Side-chain replacements in a minibinder against a stress responsive alpha/beta barrel protein

The starting design is a helical minibinder of 84 residues, modelled against a stress responsive alpha/beta barrel protein from Bacteroidia. Its first and third helices rest on a helical stretch of the target, while its C-terminal end reaches the target's strands. All structures and binding effects described here are inferred by computation, not observed in experiments.

Target sequence: MIKHIVLFKFKEDLPAAEKKSKSEKIKAELEGLINKVETLRKMEVGININPDEDYDLSLVSEFDNMEGLKAYAVHPDHVKAGAGIREILEKRACVDYEV

Starting binder sequence: RSLYEFLGEMLDILTNSVRNSKISDSDKNAALAKIASVRSRREAAGGSISDEEVLSMIMELFNIYDEYLAGKGADKAFIDFLKN

Backbone model:
């Protein structure tokens, strides 16, 4: 099993109300990939509630192996979601580990 | 934004990652030639290209990355742009 975890920080100039609405839209879109990406075993998107923390969104996902993660990365519906995220993204952090 | 525009950004990022890499000059030239082929086909098709064909070209860029850059100490720009 592979855990794939991503943290997203949105651009600083994005108004707080827009960060909230975009977070909700992105959460729904990414979690919906569970029904579209055959190799995706689990998908959870968290919206940050702590104003003292810097990242806006987390993604926690699972795959059987790295081949499954690669299939997710190139999957059409994931690529479409990624294009939308990139418009408002300042930075991301990622870790992939075996469980 | 369209997948066509997204592919254009990927082409630029992958080109820069190859140029800035420490792979051999021969491998740089080979990788850049393959990237240029994809870019030429994208430009020739224009914005009317189907999403299916754009996604096929995105897969070609992944394969170029895997062949020339993966595990070679390349910058993370291409992977960070795509892997979410």
């Amino acid at each position: 099993m592979i855990k794939h975890i991503v943290l997203f920080k949105f651009k600083e100039d994005l108004p707080a109300a827009e960060k909230k609405s975009k977070s909700e839209k992105i959460k729904a879109e990414l979690e919906g990939l569970i029904n579209k990406v055959e190799t995706l075993r689990k998908m959870e998107v968290g919206i940050n509630i702590n104003p003292d923390e810097d990242y806006d969104l987390s993604l926690v996902s699972e795959f059987d192996n790295m081949e499954g993660l690669k299939a997710y990365a190139v999957h059409p519906d994931h690529v479409k979601a990624g294009a939308g995220i990139r418009e408002i993204l300042e930075k991301r952090a990622c870790v992939d580990y075996e469980v | 934004r369209s997948l066509y525009e997204f592919l254009g950004e990927m082409l630029d990022i992958l080109t820069n990652s190859v140029r800035n890499s420490k792979i051999s000059d021969s491998d740089k030239n080979a990788a850049l030639a393959k990237i240029a082929s994809v870019r030429s086909r994208r430009e020739a098709a224009g914005g009317s290209i189907s999403d299916e064909e754009v996604l096929s070209m995105i897969m070609e860029l992944f394969n170029i990355y895997d062949e020339y850059l993966a595990g070679k100490g390349a910058d993370k720009a291409f992977i960070d742009f795509l892997k979410n």

The binder presents Leu3 and Phe6 from helix 1, and Leu55, Met59, Phe62 and Asp66 from helix 3. Its Asp80 and Phe81 in helix 4, with Lys83 and Asn84 in the tail, complete the interface. Each candidate makes one replacement in the binder and is compared with the parent sequence, meaning the best design so far.

What follows from p.Asp80Asn in helix 4, where the aspartate forms a salt bridge with target Arg92 and a backbone hydrogen bond to target Arg86?

Prediction: The replacement is predicted to be tolerated, and the parent sequence stays. Asn80 loses the bond to Arg86 but hydrogen-bonds to Arg92 and rests against it, which may make up for the missing charge.

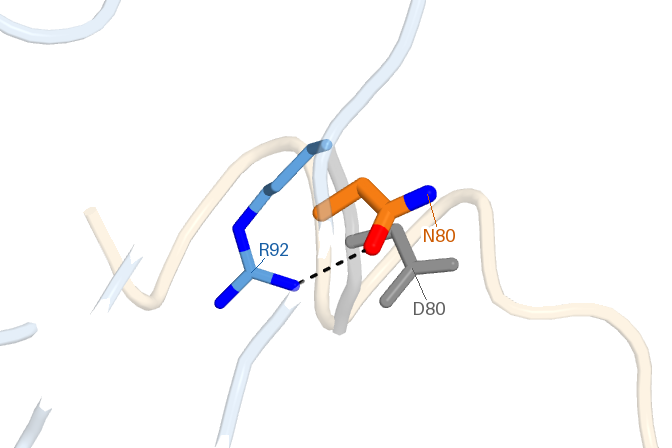
Close-up of p.Asp80Asn, with the old side chain in gray, the new one in orange and target Arg92 in blue. These views use one predicted model apiece and draw its polar contacts as dashes; the text goes by what most predictions agree on, which may be fewer bonds.

The binder's terminal Asn84 lies against target Phe8 and His78, with backbone hydrogen bonds to target Tyr72 and His78. How does p.Asn84Tyr fare?

Prediction: Predicted binding is essentially unchanged, so asparagine stays. Tyrosine keeps those contacts, reaches target Gly82, Ile85, Leu89 and Arg92, and hydrogen-bonds to target Arg86. The contacts do not explain why so much added surface brings no benefit.

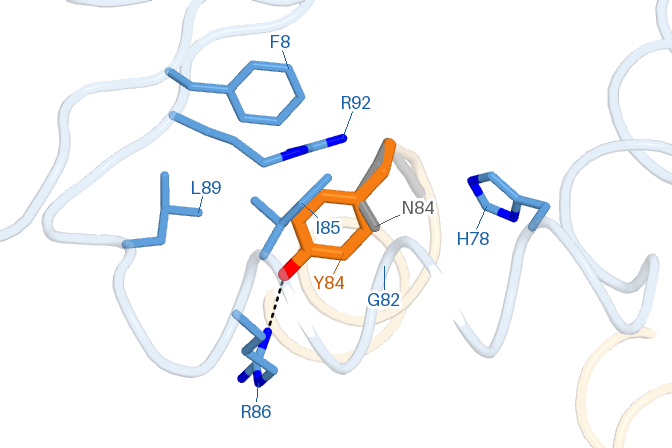
The p.Asn84Tyr site among target Phe8, His78, Ile85, Arg86 and Leu89.

In helix 1, binder Leu3 leans on target Lys80. What is the effect of p.Leu3Asp?

Prediction: This is a predicted loss and is not kept. The candidate cannot be placed reliably on the target, so its contacts are unknown. Although aspartate could in principle pair with lysine, leucine may better suit the hydrocarbon stem of that side chain.

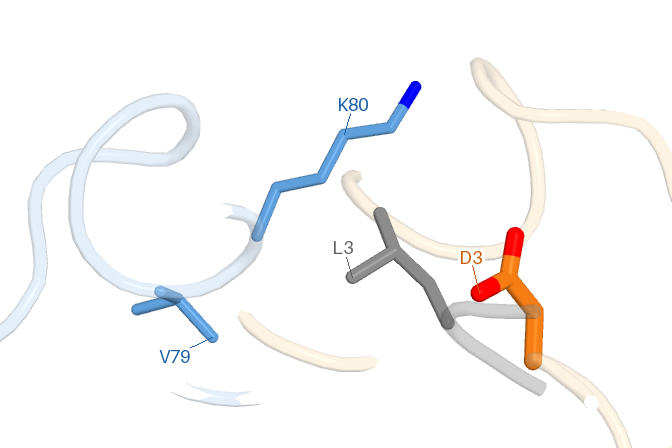
The p.Leu3Asp site beside target Val79 and Lys80.

What happens when p.Asn84Trp puts an indole ring where the asparagine meets target Phe8, Tyr72 and His78?

Prediction: The candidate is expected to bind about as well as the parent sequence, which is retained. Tryptophan preserves the original contacts and spreads over target Gly82, Ile85, Arg86, Leu89 and Arg92, while binder Phe6 also meets Arg86. The site appears to accept bulk without rewarding it.

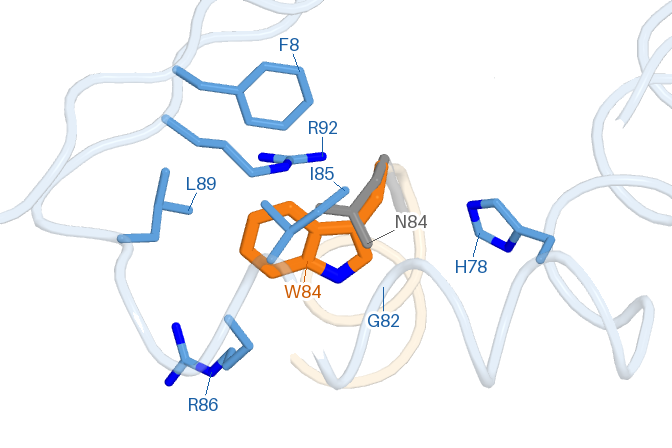
View of p.Asn84Trp with target Phe8, His78, Ile85, Leu89 and Arg92.

How does the branched, aliphatic side chain of p.Asn84Ile compare with asparagine against target Phe8 and His78?

Prediction: There is no clear predicted gain or loss, and the parent sequence stands. Ile84 keeps the existing contacts, touches target Gly82 and adds a backbone hydrogen bond to target His4. Bonds made through the backbone may leave considerable freedom in the side chain.

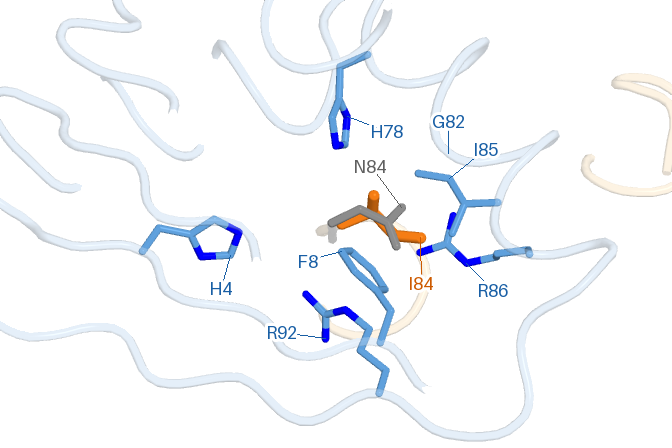
View of p.Asn84Ile with target His4, Phe8, His78 and Gly82.

Valine is close to asparagine in size but nonpolar. What does p.Asn84Val do at the same contact with target Phe8, Tyr72 and His78?

Prediction: It is predicted to be tolerated, without displacing the parent sequence. Valine makes the contacts seen with isoleucine and also touches target Ile85. Elsewhere, binder Phe6 meets target Arg86 and binder Lys83 meets target Ala73, apparently to little effect.

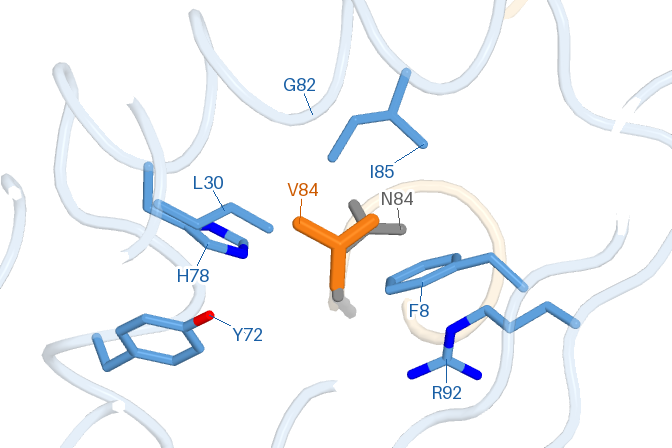
Target Phe8, Tyr72, His78, Gly82 and Ile85 around p.Asn84Val.

And what of p.Asn84Phe, which exchanges the amide beside target Phe8 and His78 for a plain aromatic ring?

Prediction: Predicted binding is again about the same, and Asn84 remains. Phenylalanine holds the original contacts, adds a backbone bond to target His4 and reaches target Gly82, Ile85, Arg86 and Arg92. Binder Leu82 also meets target Ala73. The contacts these variants share seem to matter more than those they add.

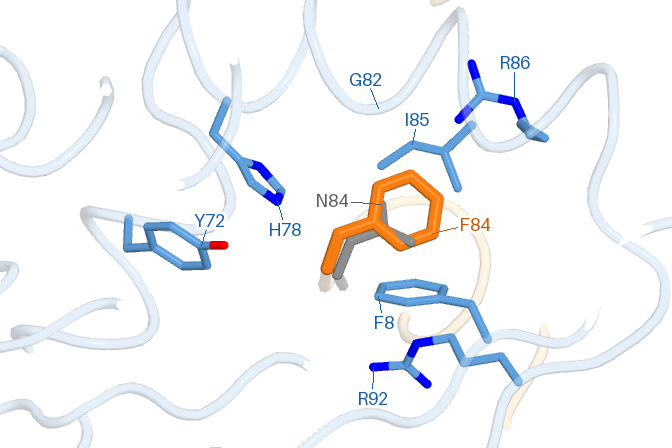
Target Phe8, Tyr72, His78, Ile85 and Arg86 around p.Asn84Phe.

Binder Phe6 in helix 1 covers target Val79 and Ala83. What results from p.Phe6Glu?

Prediction: The candidate is predicted to bind more tightly and becomes the parent sequence. Glu6 still touches both residues and forms a salt bridge with target Arg86. Its methylene groups probably supply enough nonpolar contact while its carboxylate pairs with the neighboring positive charge. Binder Leu82 also gains contact with target Ala73, and binder Asn84 hydrogen-bonds to target Arg92.

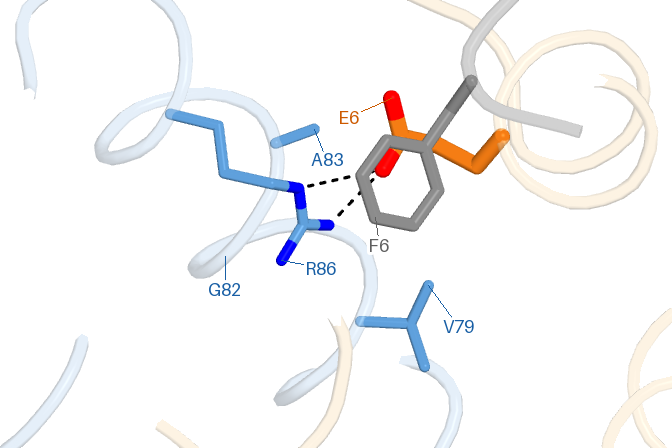
Close-up of p.Phe6Glu with target Val79, Gly82, Ala83 and Arg86.

With Glu6 in the binder, its Leu3 sits against target Val79 and Lys80. How does p.Leu3Trp fare?

Prediction: This candidate is expected to be a weaker binder, so leucine stays. No dependable bound arrangement emerges. The ring may be too large for the site, but there are no contacts to support that inference.

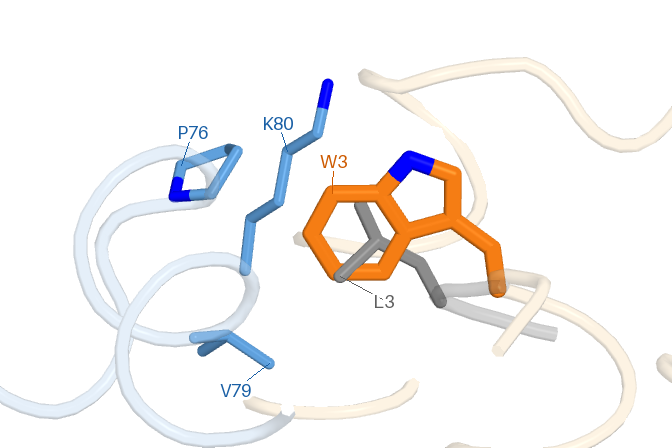
Close-up of p.Leu3Trp with target Pro76, Val79 and Lys80.

In helix 3, binder Phe62 now contacts target Lys70 and Val74. What does p.Phe62Leu do?

Prediction: The replacement is predicted to be tolerated but is not carried forward. Leucine touches only Lys70, and binder Met59 and Asn63 lose their contacts with that lysine, while binder Asp51 gains one with target Pro76. An aromatic ring seems dispensable here.

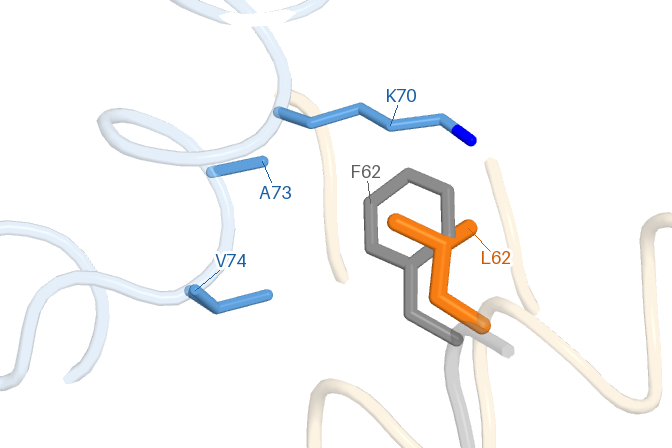
The p.Phe62Leu site beside target Lys70, Ala73 and Val74.

Binder Asp80 still forms a salt bridge with target Arg92. What is the effect of p.Asp80Asn in the parent sequence carrying Glu6?

Prediction: Predicted binding is practically unchanged, and aspartate is retained. Asparagine substitutes a hydrogen bond for the salt bridge, suggesting again that a neutral polar partner is sufficient for this arginine.

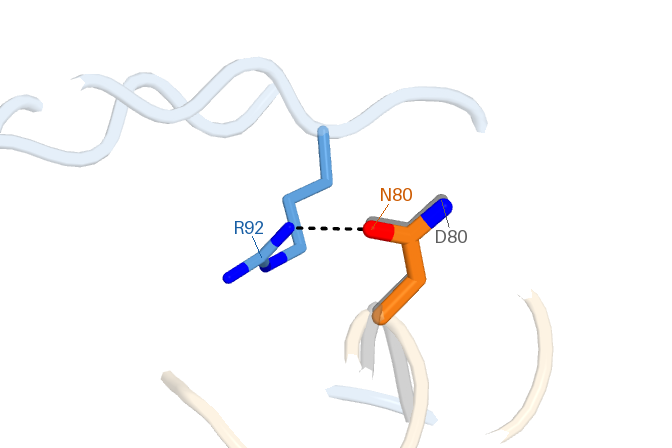
The p.Asp80Asn site beside target Arg92.

Binder Glu6 touches target Val79 and Ala83 and pairs with target Arg86. What follows from p.Glu6Trp?

Prediction: Predicted binding is reduced, and Glu6 stays. The modelled complex is too uncertain to assign contacts. Tryptophan, like phenylalanine, cannot form the salt bridge, which may be why both rank below glutamate.

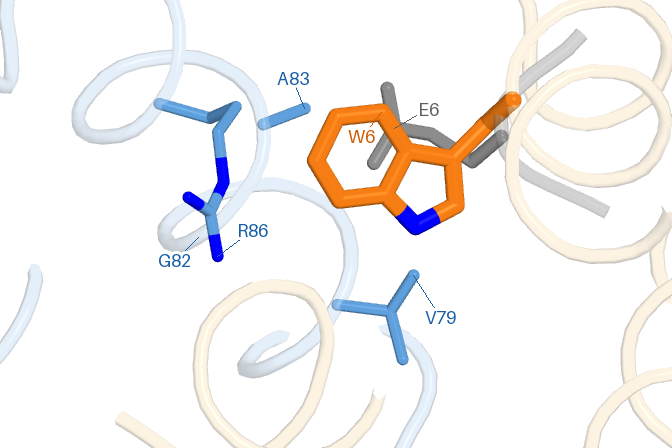
View of p.Glu6Trp with target Val79, Gly82, Ala83 and Arg86.

Binder Leu55 in helix 3 now rests on target His75 and Pro76, where a loop leads into a helix. What happens with p.Leu55Ser?

Prediction: A large predicted gain makes this the parent sequence, now carrying Glu6 and Ser55. Serine keeps the Pro76 contact and hydrogen-bonds to the backbone of target Val74, while binder Asp51 also settles against Pro76. A small hydroxyl side chain can satisfy an exposed backbone group as leucine cannot, and it may let the helix sit closer.

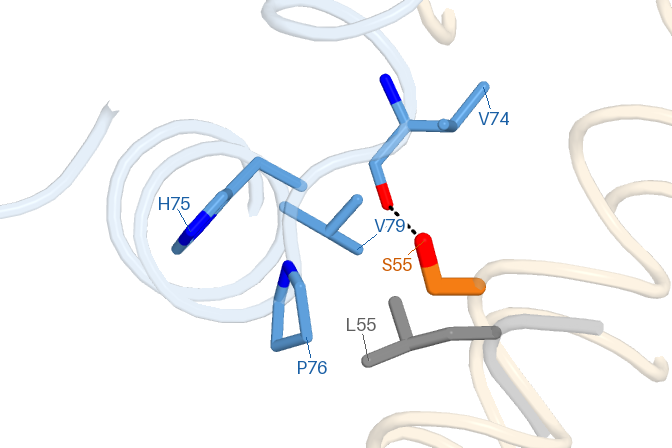
Target Val74, His75, Pro76 and Val79 around p.Leu55Ser.

Binder Asn84 now touches target Phe8, hydrogen-bonds to target Arg92 and makes backbone bonds to target Tyr72 and His78. How does p.Asn84Ile fare in this setting?

Prediction: It is expected to be neither a stronger nor a weaker binder and is not adopted. Isoleucine trades the Arg92 bond for contact with target Gly82. Keeping the Phe8 contact and the backbone bonds appears to be enough.

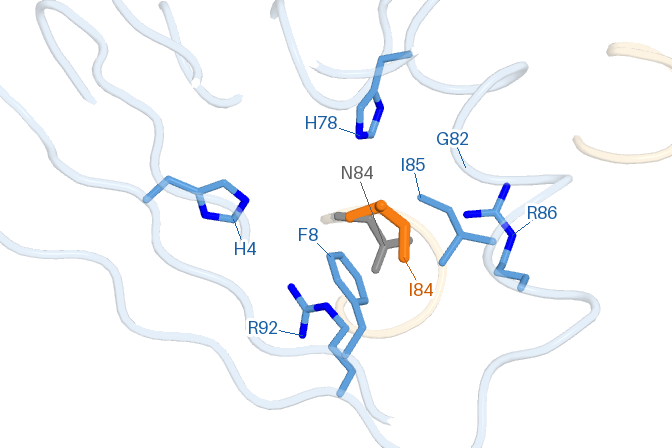
Close-up of p.Asn84Ile with target Phe8, His78, Gly82 and Arg92.

What results from p.Asn84Glu, which places an acid where the asparagine bonds to target Arg92, Tyr72 and His78 and lies against target Phe8?

Prediction: The replacement is predicted to be severely damaging and is set aside. Glutamate forms a salt bridge with Arg92, touches target Gly82 and keeps the Tyr72 bond, but it loses the Phe8 contact and the His78 bond that every tolerated variant preserves. Pairing with the arginine may pull the tail out of position, and an extra charge may be costly in this partly nonpolar site.

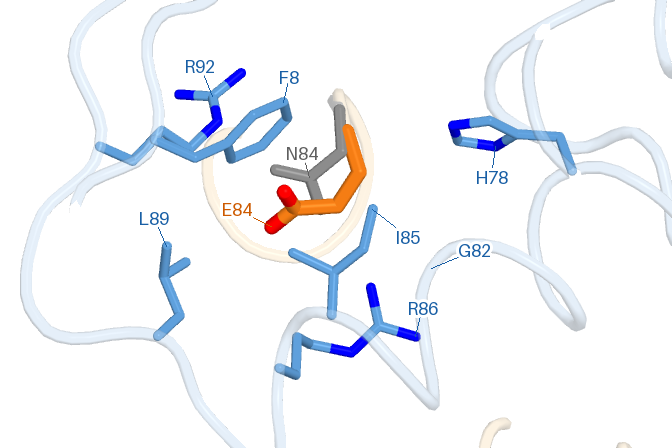
Close-up of p.Asn84Glu with target Phe8, His78, Gly82 and Arg92.

In the parent sequence carrying Ser55, binder Leu3 contacts target Pro76, Val79 and Lys80. What does p.Leu3Trp do here?

Prediction: The candidate is predicted to bind far more weakly, and leucine is kept. Tryptophan touches the same residues, so the contacts alone do not explain the loss. Its rigid ring may fit their surface less well.

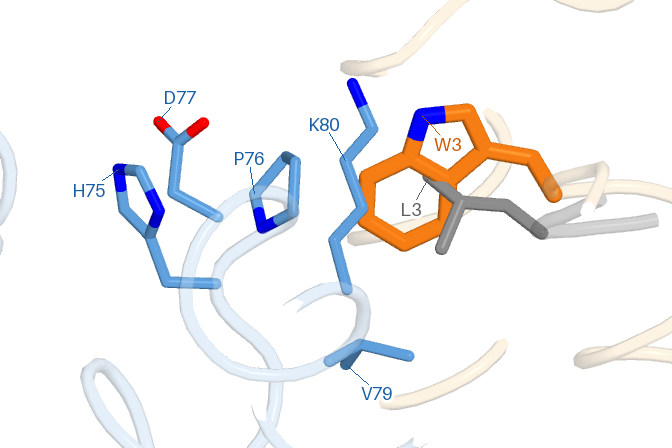
The p.Leu3Trp site among target His75, Pro76, Asp77, Val79 and Lys80.

Binder Ile58 in helix 3 lies against target Val74. What is the effect of p.Ile58Ala?

Prediction: The replacement is predicted to be advantageous and joins Glu6 and Ser55 in the parent sequence. Alanine still reaches Val74, while binder Met59 gains contact with target Ala71 and binder Asp80 now lies against target Arg92. A methyl group may allow a closer fit, and alanine's preference for helices could also help.

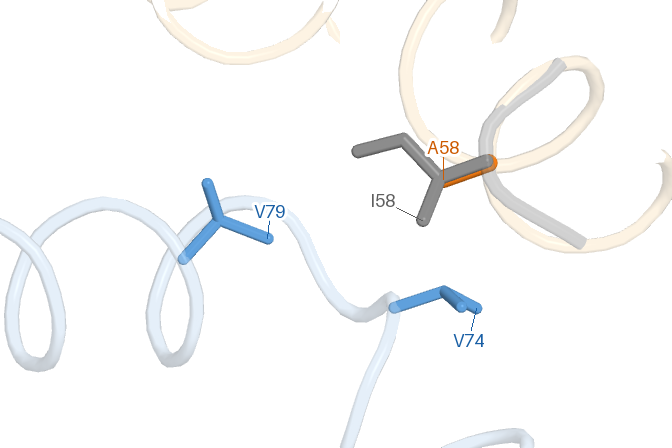
View of p.Ile58Ala with target Val74 and Val79.

With Ala58 in the binder, its Leu3 still meets target Pro76, Val79 and Lys80. How does p.Leu3Trp fare on this background?

Prediction: The result is a large predicted loss, leaving the parent sequence as it is. Tryptophan keeps Pro76 and Val79 but no longer touches Lys80, which also loses its salt bridge with binder Asp51. Binder Glu6 loses contact with target Ala83, and binder Asp80 loses its close packing against target Arg92. These scattered changes suggest that the ring shifts how the binder sits.

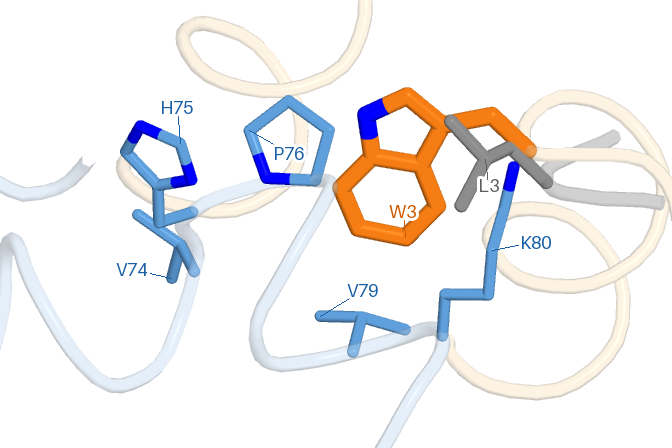
Target Val74, His75, Pro76, Val79 and Lys80 around p.Leu3Trp.

The best design overall is p.Phe6Glu + p.Leu55Ser + p.Ile58Ala. It is expected to be a much stronger binder than the starting design, and its interface is modelled with confidence.

Final binder sequence: RSLYEELGEMLDILTNSVRNSKISDSDKNAALAKIASVRSRREAAGGSISDEEVSSMAMELFNIYDEYLAGKGADKAFIDFLKN

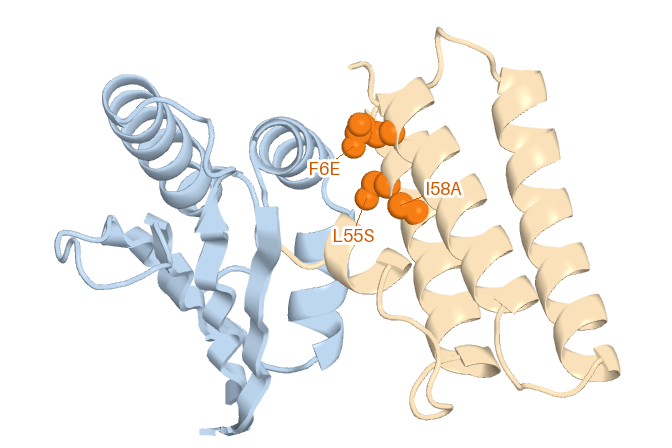
The whole final complex, with the target in pale blue, the binder in pale orange and the side chains that differ from the start as orange spheres.

Against this target, the predictions favor small side chains where binder helix 3 crosses target Val74 and Pro76: serine at position 55 to bond with the backbone, and alanine at 58. In helix 1 they favor leucine at position 3, against target Pro76, Val79 and Lys80, and glutamate at 6, which combines nonpolar contact with a salt bridge to target Arg86.

Binder Met59, Phe62, Asn63 and Asp66 surround target Lys70 in the model, while binder Asp80, Phe81 and Lys83 engage target Arg92, Arg86 and Asp96, respectively. Leucine at 62 and asparagine at 80 are predicted to be tolerated, and the other positions in this group are untested. Binder position 84 accepts asparagine or a range of aliphatic and aromatic residues, apparently provided that it keeps its contact with target Phe8 and its backbone bonds to target Tyr72 and His78.

The predictions disfavor aspartate or tryptophan at binder position 3, phenylalanine or tryptophan at 6, the bulkier leucine at 55 and isoleucine at 58, and glutamate at 84.